The target is an OmpR/PhoB-type domain-containing protein from the Erythrobacter/Porphyrobacter group.

Target sequence: MNAVLHPDHFSACDVTGPRFREAGDVTLDLFHRDGRVDDRWLGLHPREFALLWRLAQQPGALLTEAQLLAEAWGLPSDTICQSVAACVLRIGVKLDAVGLASLIGTHAEGGYVLVVPAPTDLSGGAGAAGAG

Starting minibinder: NSREIRRRRKKRRITRRIYRLENRILEILNESGGGLSEETKKEIEKILKELEKLRKELAKEFGDSAFIKEFLEELREFIKEVEEIINQ

Predicted starting complex, target first:
């Protein structure tokens, strides 16, 4: 049997993007293909990780099911299935175990968003609307 | 209790800062196609010094955790690899 040496040791020269993405209190780790909250791994399935990874690329952006099929899983955007919804539910169960059940939001017209907590630092910028 | 909550928050703050610094080095390396200038090596060295400071702090205060021990081992390997890259 071959030693399982898929990237179980991280190499900086082999990386073409970030290793980590923050999804609220979850830290997503591309090397481990999982999410971590404090000292606990979520135990994400690869498709669940890919979905969260894509959502965390644009926190706060509403992504359609078609976008997630194509951009997280490499599937045709016109795929007719409940796979994204089922995956989000399974992620939700794992998030609920660590008190983060509300991390992935849904929209009435369809679509999913990574709910971005507002920064807690009190910056000088005040308005919600862009100020020139 | 409040002491445990503050300790947990400190651990999270340190580990997240480490993640962000690792990402920053990777970003610099990815943008530096075709070799590293001396200016870029100096920038990476500055980040490595901060990483080493944070590694020591995390090890001193939280090194009894199995998860932190694994985290620190991976961080040490990352630092070594980056040092090798900038010293080529």
């Amino acid at each position: 049997m071959n030693a399982v040496l898929h990237p179980d040791h991280f190499s900086a020269c082999d990386v073409t993007g970030p290793r980590f993405r923050e999804a609220g209190d979850v830290t997503l780790d591309l090397f481990h293909r999982d999410g971590r909250v404090d000292d606990r791994w979520l135990g994400l399935h690869p498709r669940e990780f890919a979905l969260l990874w894509r959502l965390a690329q644009q926190p706060g952006a509403l992504l359609t099911e078609a976008q997630l099929l194509a951009e997280a899983w490499g599937l045709p955007s016109d795929t007719i299935c409940q796979s994204v919804a089922a995956c989000v539910l399974r992620i939700g169960v794992k998030l609920d175990a660590v008190g983060l059940a509300s991390l992935i939001g849904t929209h009435a017209e369809g679509g999913y968003v990574l709910v971005v907590p507002a920064p807690t630092d009190l910056s000088g910028g005040a308005g919600a609307a862009g100020a020139g | 209790n409040s002491r445990e909550i503050r300790r947990r928050r400190k651990k999270r703050r340190i580990t997240r800062r480490i993640y962000r610094l690792e990402n920053r080095i990777l970003e610099i390396l990815n943008e530096s196609g075709g070799g590293l200038s001396e200016e870029t090596k100096k920038e990476i060295e500055k980040i490595l010094k901060e990483l080493e400071k944070l590694r020591k702090e995390l090890a001193k205060e939280f090194g009894d955790s199995a998860f932190i021990k694994e985290f620190l081992e991976e961080l040490r390997e990352f630092i070594k690899e980056v040092e090798e890259i900038i010293n080529q």

All structures and outcomes here are computed predictions, with no experiments behind them.

## Mutant 1: N23→L

The binder's N23, in helix 1, packs against target P18 and F20 and hydrogen-bonds to the backbone of R19 and F20. The leucine mutant is predicted to be a far worse binder than the parent sequence (the best design so far, here the starting one). No reliable pose emerges, probably because leucine matches asparagine's size but cannot make its hydrogen bonds.

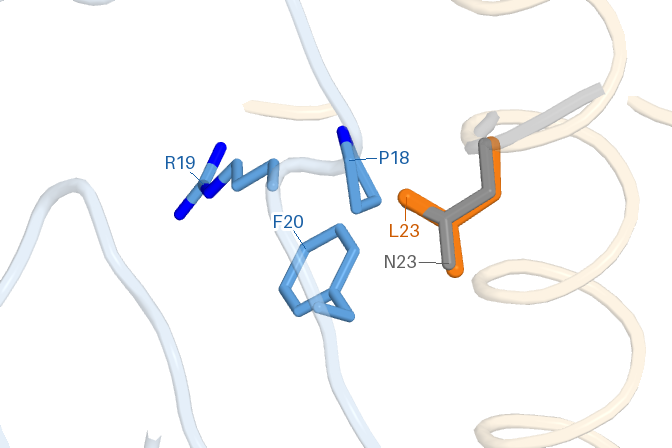
N23→L overlaid on the parent's pose near target P18, R19 and F20, with the old side chain gray, the new one orange and target residues blue. Throughout, dashed lines are the polar contacts of just the one model drawn; the text counts only contacts that most of the models share.

## Mutant 2: R16→Y

Also in helix 1, R16 forms a salt bridge with target E22, rests against D25 and hydrogen-bonds to the G24 and D25 backbone. With tyrosine in place, the binder is expected to bind much more loosely. The model cannot dock it convincingly, which suggests a neutral ring is a poor substitute for arginine at this acidic patch.

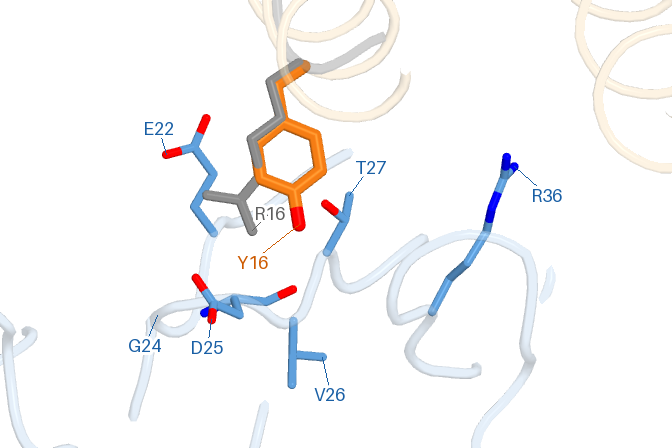
R16→Y overlaid on the parent's pose near target E22, G24 and D25.

## Mutant 3: E74→T

In helix 3, E74 pairs with target R19 and hydrogen-bonds to H32, despite lying near the like-charged D29. If we introduce threonine, we see far looser predicted binding. The placement becomes uncertain; threonine presumably lacks the reach and charge to engage R19.

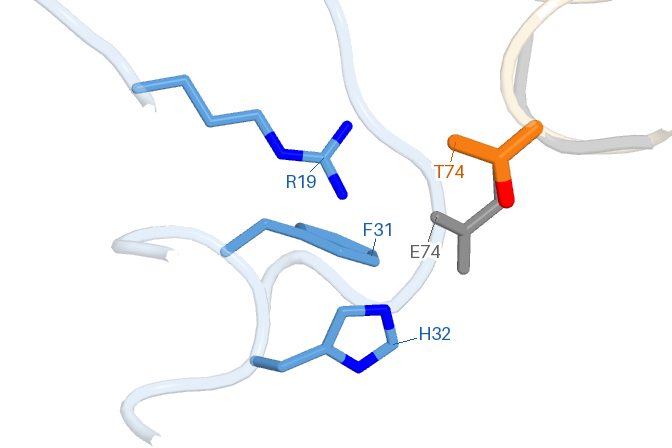
E74→T overlaid on the parent's pose near target R19, F31 and H32.

## Mutant 4: F71→Q

F71, in helix 3, only grazes target R36. Grafting glutamine onto the parent sequence greatly improves its predicted grip, and the mutation is carried forward. Q71 also just grazes R36, but the binder's Y19 now packs against that arginine. Removing the ring may let neighbors settle, though the contacts hardly explain so large a gain.

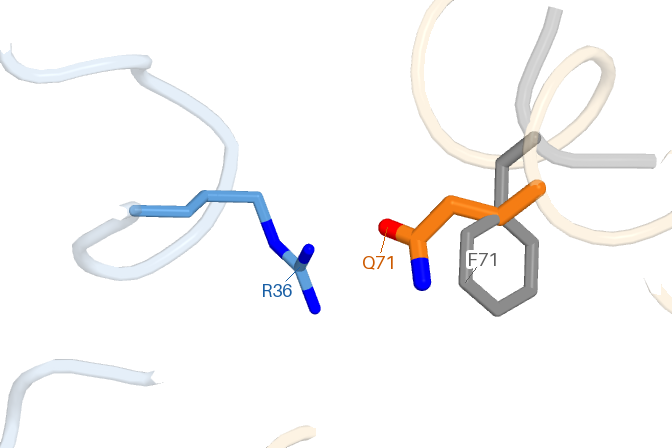
F71→Q beside target R36.

## Mutant 5: R16→N

In the new parent sequence, R16 keeps its salt bridge to target E22 and its hydrogen bond to the G24 backbone. The asparagine mutant is a worse predicted binder. N16 only brushes target E22 and T27, and although the binder's E74 gains contact with F31, that apparently cannot replace arginine's charge and reach.

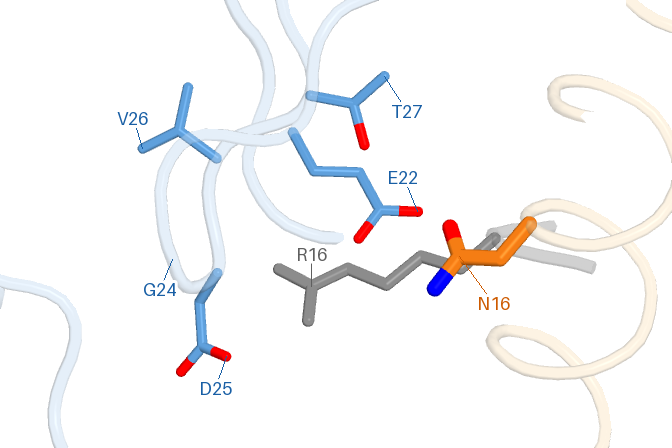
R16→N near target E22, G24 and T27.

## Mutant 6: Y19→N

The binder's Y19, in helix 1, lies against target F20, T27 and R36 and hydrogen-bonds to R36. Once asparagine replaces it, the modelled binding is tighter, so this mutation joins F71→Q in the parent sequence. N19 touches only F20, while the binder's E74 picks up F31. A smaller side chain may let the helices seat better, even with less contact of its own.

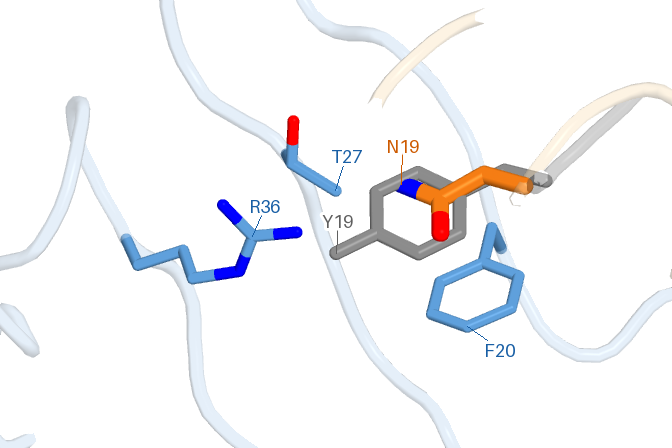
Y19→N near target F20, T27 and R36.

## Mutant 7: N19→I

The newly installed N19 rests on target F20. If we put isoleucine there, the prediction is looser binding. I19 reaches target F20, E22 and T27, while the binder's R16 gains a salt bridge to D25 but stops packing against E22. As with tyrosine, a more hydrophobic residue touches more and fares worse, suggesting this spot suits something small and polar.

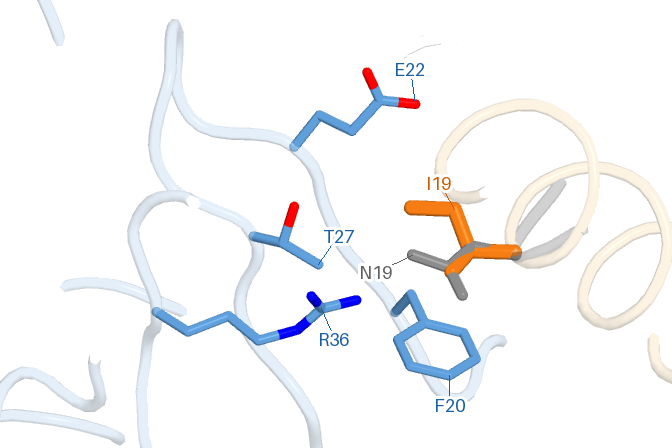
N19→I near target F20, E22 and T27.

## Mutant 8: T15→Q

T15, in helix 1, has no lasting contact with the target. Swapping in glutamine leaves the predicted grip about the same, and the parent sequence stays. Q15 skims target R36, and salt bridges appear from binder R8 to target D38 and from binder E22 to target R19. They may be too exposed to add much.

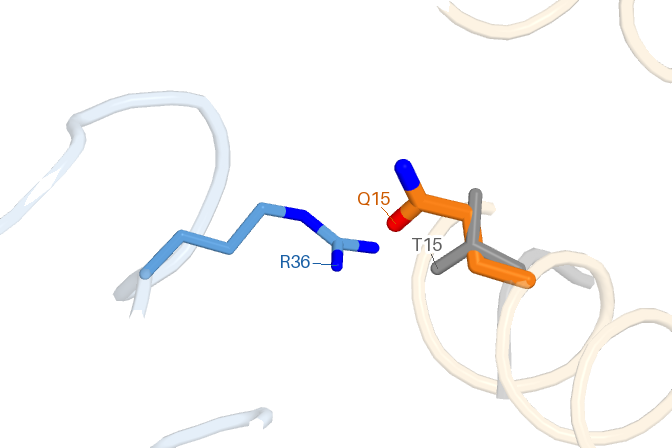
T15→Q beside target R36.

## Mutant 9: I85→K

Near the end of helix 3, I85 packs against target C13. The lysine mutant is predicted to be about as good a binder as the parent sequence, which is retained. K85 still touches C13, plausibly through the hydrocarbon part of its side chain.

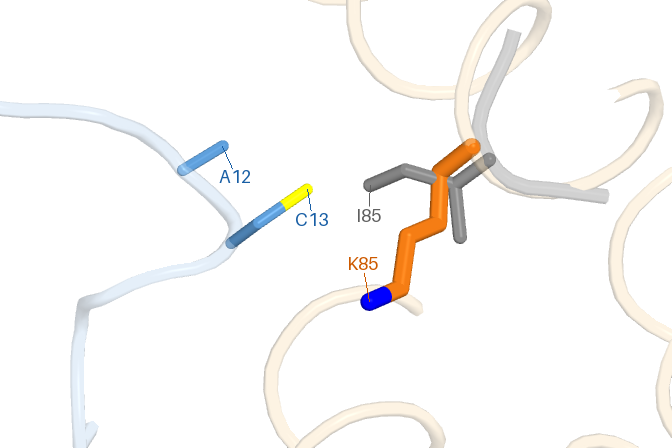
I85→K near target A12 and C13.

## Mutant 10: E81→R

E81, in helix 3, hydrogen-bonds to target S11 and the backbone of A12, and also packs against A12. With arginine there, the binder is expected to bind much as before, so E81 stays. R81 makes no persistent contact, which implies that glutamate's hydrogen bonds are dispensable.

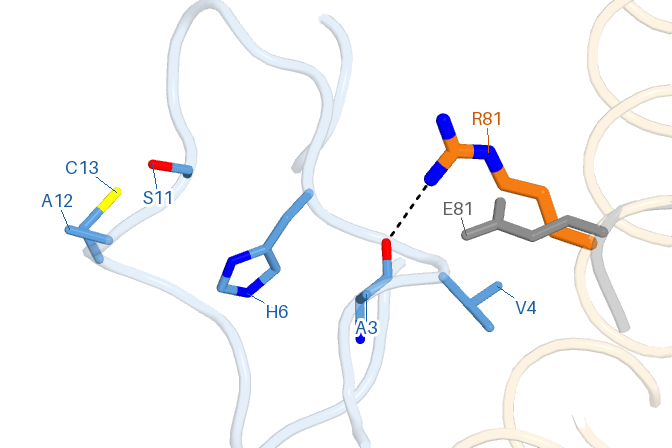
E81→R near target S11 and A12.

## Mutant 11: R8→T

Early in helix 1, R8 leans on target D38. If we introduce threonine, predicted binding holds steady, and the parent sequence stands. T8 scarcely reaches D38, and the binder's R12 loses its salt bridge to D25, so these contacts look peripheral.

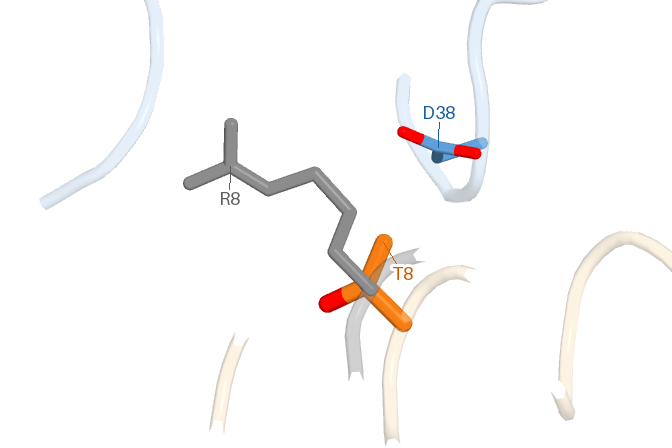
R8→T beside target D38.

## Mutant 12: F78→R

In the current parent sequence, F78 of helix 3 makes only glancing contact with target A12. Grafting arginine onto this position sharply loosens the modelled grip. R78 finds no stable partner and the pose shifts: binder R20 loses target E22, and binder F67 leaves R36 and D39. New contacts from binder R12 to target D25 and binder E22 to target R19 do not compensate. The phenylalanine may support the binder's own helix packing.

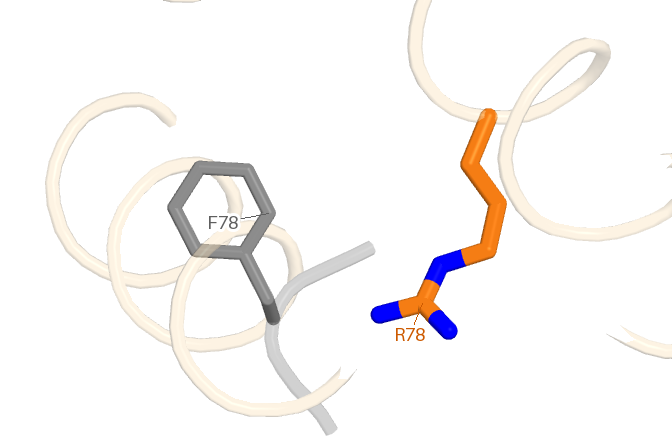
F78→R with the old binder overlaid on the new pose, and no target residue near enough to draw.

## Mutant 13: E81→L

Here E81, with its hydrogen bonds to target S11 and A12, becomes leucine. This mutant is a far worse predicted binder. L81 packs against target V4 and L5 instead, and binder E22 pairs with target R19. Since arginine is tolerated, lost hydrogen bonds are an unlikely cause; leucine may draw the target's N-terminal segment into an unfavorable arrangement.

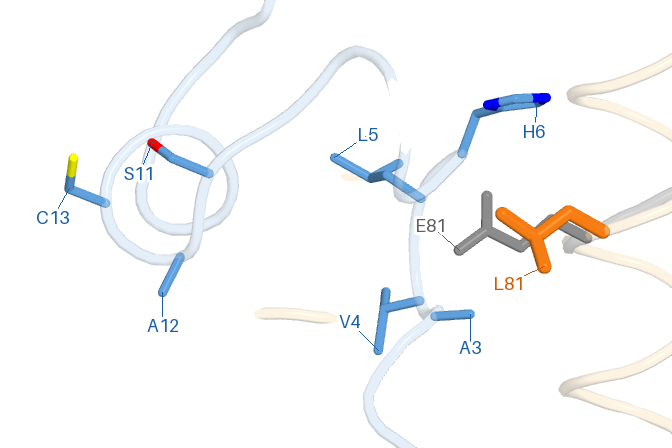
E81→L near target V4, L5, S11 and A12.

## Mutant 14: R12→N

R12, in helix 1, forms salt bridges with target D25 and D38. Once it becomes asparagine, computed binding is about as before, and the parent sequence is kept. N12 hydrogen-bonds to D38, so a neutral polar group seems sufficient here.

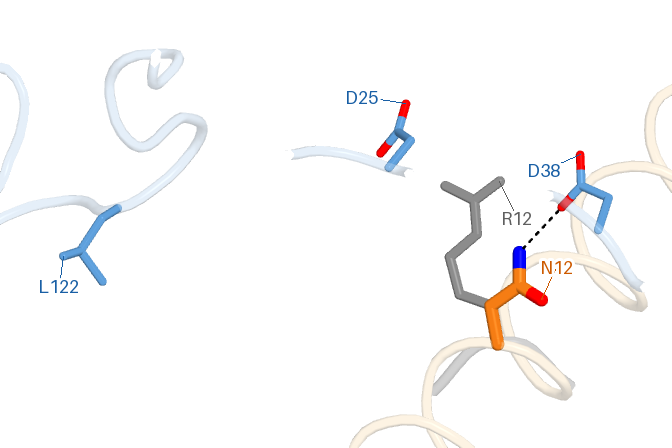
R12→N near target D25 and D38.

## Mutant 15: I85→T

This mutation shrinks I85, the binder residue resting on target C13. With threonine we see steady predicted binding, so the parent sequence is unchanged. T85 has no consistent target contact, suggesting that packing on C13 contributes little.

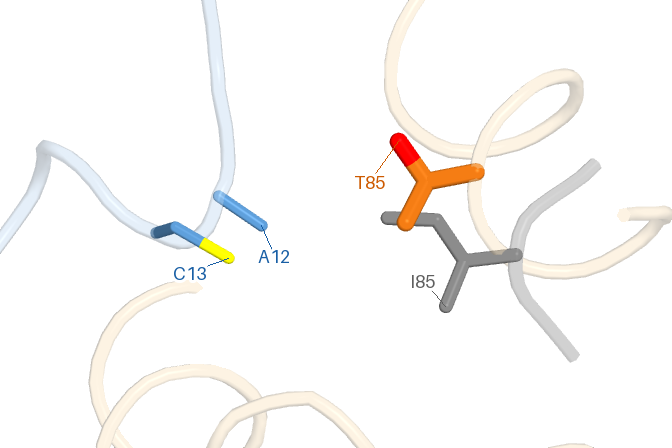
I85→T near target A12 and C13.

## Mutant 16: E22→M

The binder's own E22, in helix 1, packs against target F20. Placing methionine there greatly weakens the predicted grip. M22 still sits on F20, and binder R8 gains a salt bridge to D38, so the contacts don't explain the drop. Loss of polarity is one possibility.

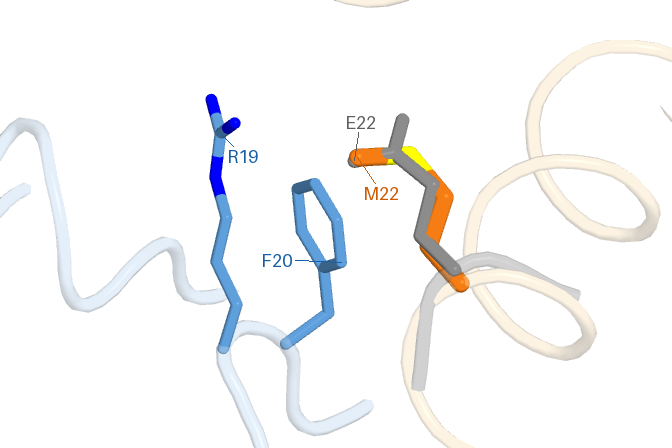
Binder E22→M near target R19 and F20.

## Mutant 17: R16→E

This reverses the charge of R16, which pairs with target E22 and hydrogen-bonds to the G24 and D25 backbone. The glutamate mutant is predicted to bind worse than the parent sequence. E16 loses those interactions and sits near the negative target E22. Repulsion may contribute, but neutral replacements also suffer, so losing arginine is probably the main cost.

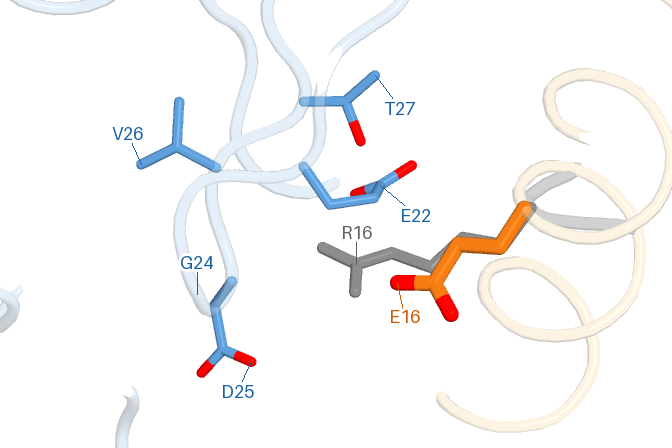
R16→E near target E22, G24 and D25.

## Mutant 18: E22→Q

The binder's E22, lying against target F20, now becomes its neutral amide counterpart. With glutamine, the binder is expected to bind about as before, and the parent sequence remains. Q22 keeps the F20 contact. Taken with methionine, this suggests the position needs polarity more than charge.

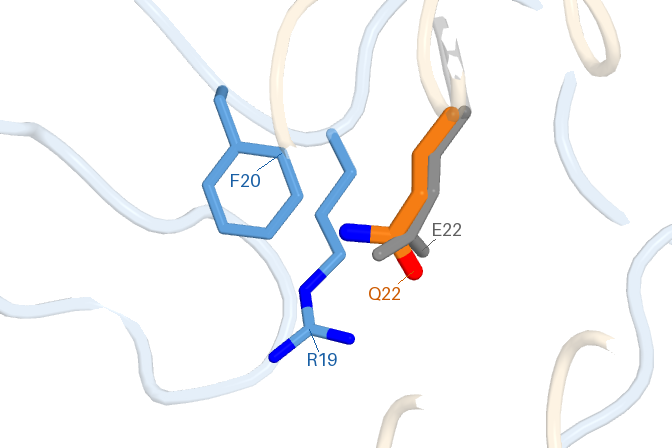
Binder E22→Q near target R19 and F20.

## What this target wants

The best design overall is Y19→N + F71→Q, which has a confidently modelled interface and is predicted to bind far better than the start.

Final sequence: NSREIRRRRKKRRITRRINRLENRILEILNESGGGLSEETKKEIEKILKELEKLRKELAKEFGDSAFIKEQLEELREFIKEVEEIINQ

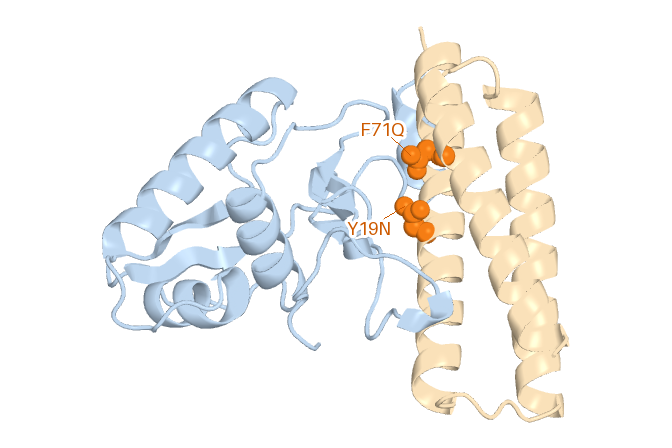
The final complex, with the target pale blue, the binder pale orange and the side chains changed from the start as orange spheres.

The predictions favor well-placed polar anchors on the binder: asparagine at 23 for the backbone of target R19 and F20, arginine at 16 for the acidic patch from target E22 to D25, and glutamate at 74 for target R19 and H32. Around these, they favor small, polar asparagine at binder position 19, glutamine over phenylalanine at 71, glutamate or glutamine at 22, and keeping phenylalanine at 78. Binder L26 (against target F10, A12 and V15) and F67 (against R36, D39 and W41) supply packing but are untested.

Binder positions 8, 12, 15 and 85 tolerate the polar replacements tried, and 81 accepts either charge. The changes to avoid are removing an anchor, putting a charge such as arginine at 78, and placing hydrophobic side chains at 19, 22, 23 or 81, where they lower predicted binding even when they keep or add contacts.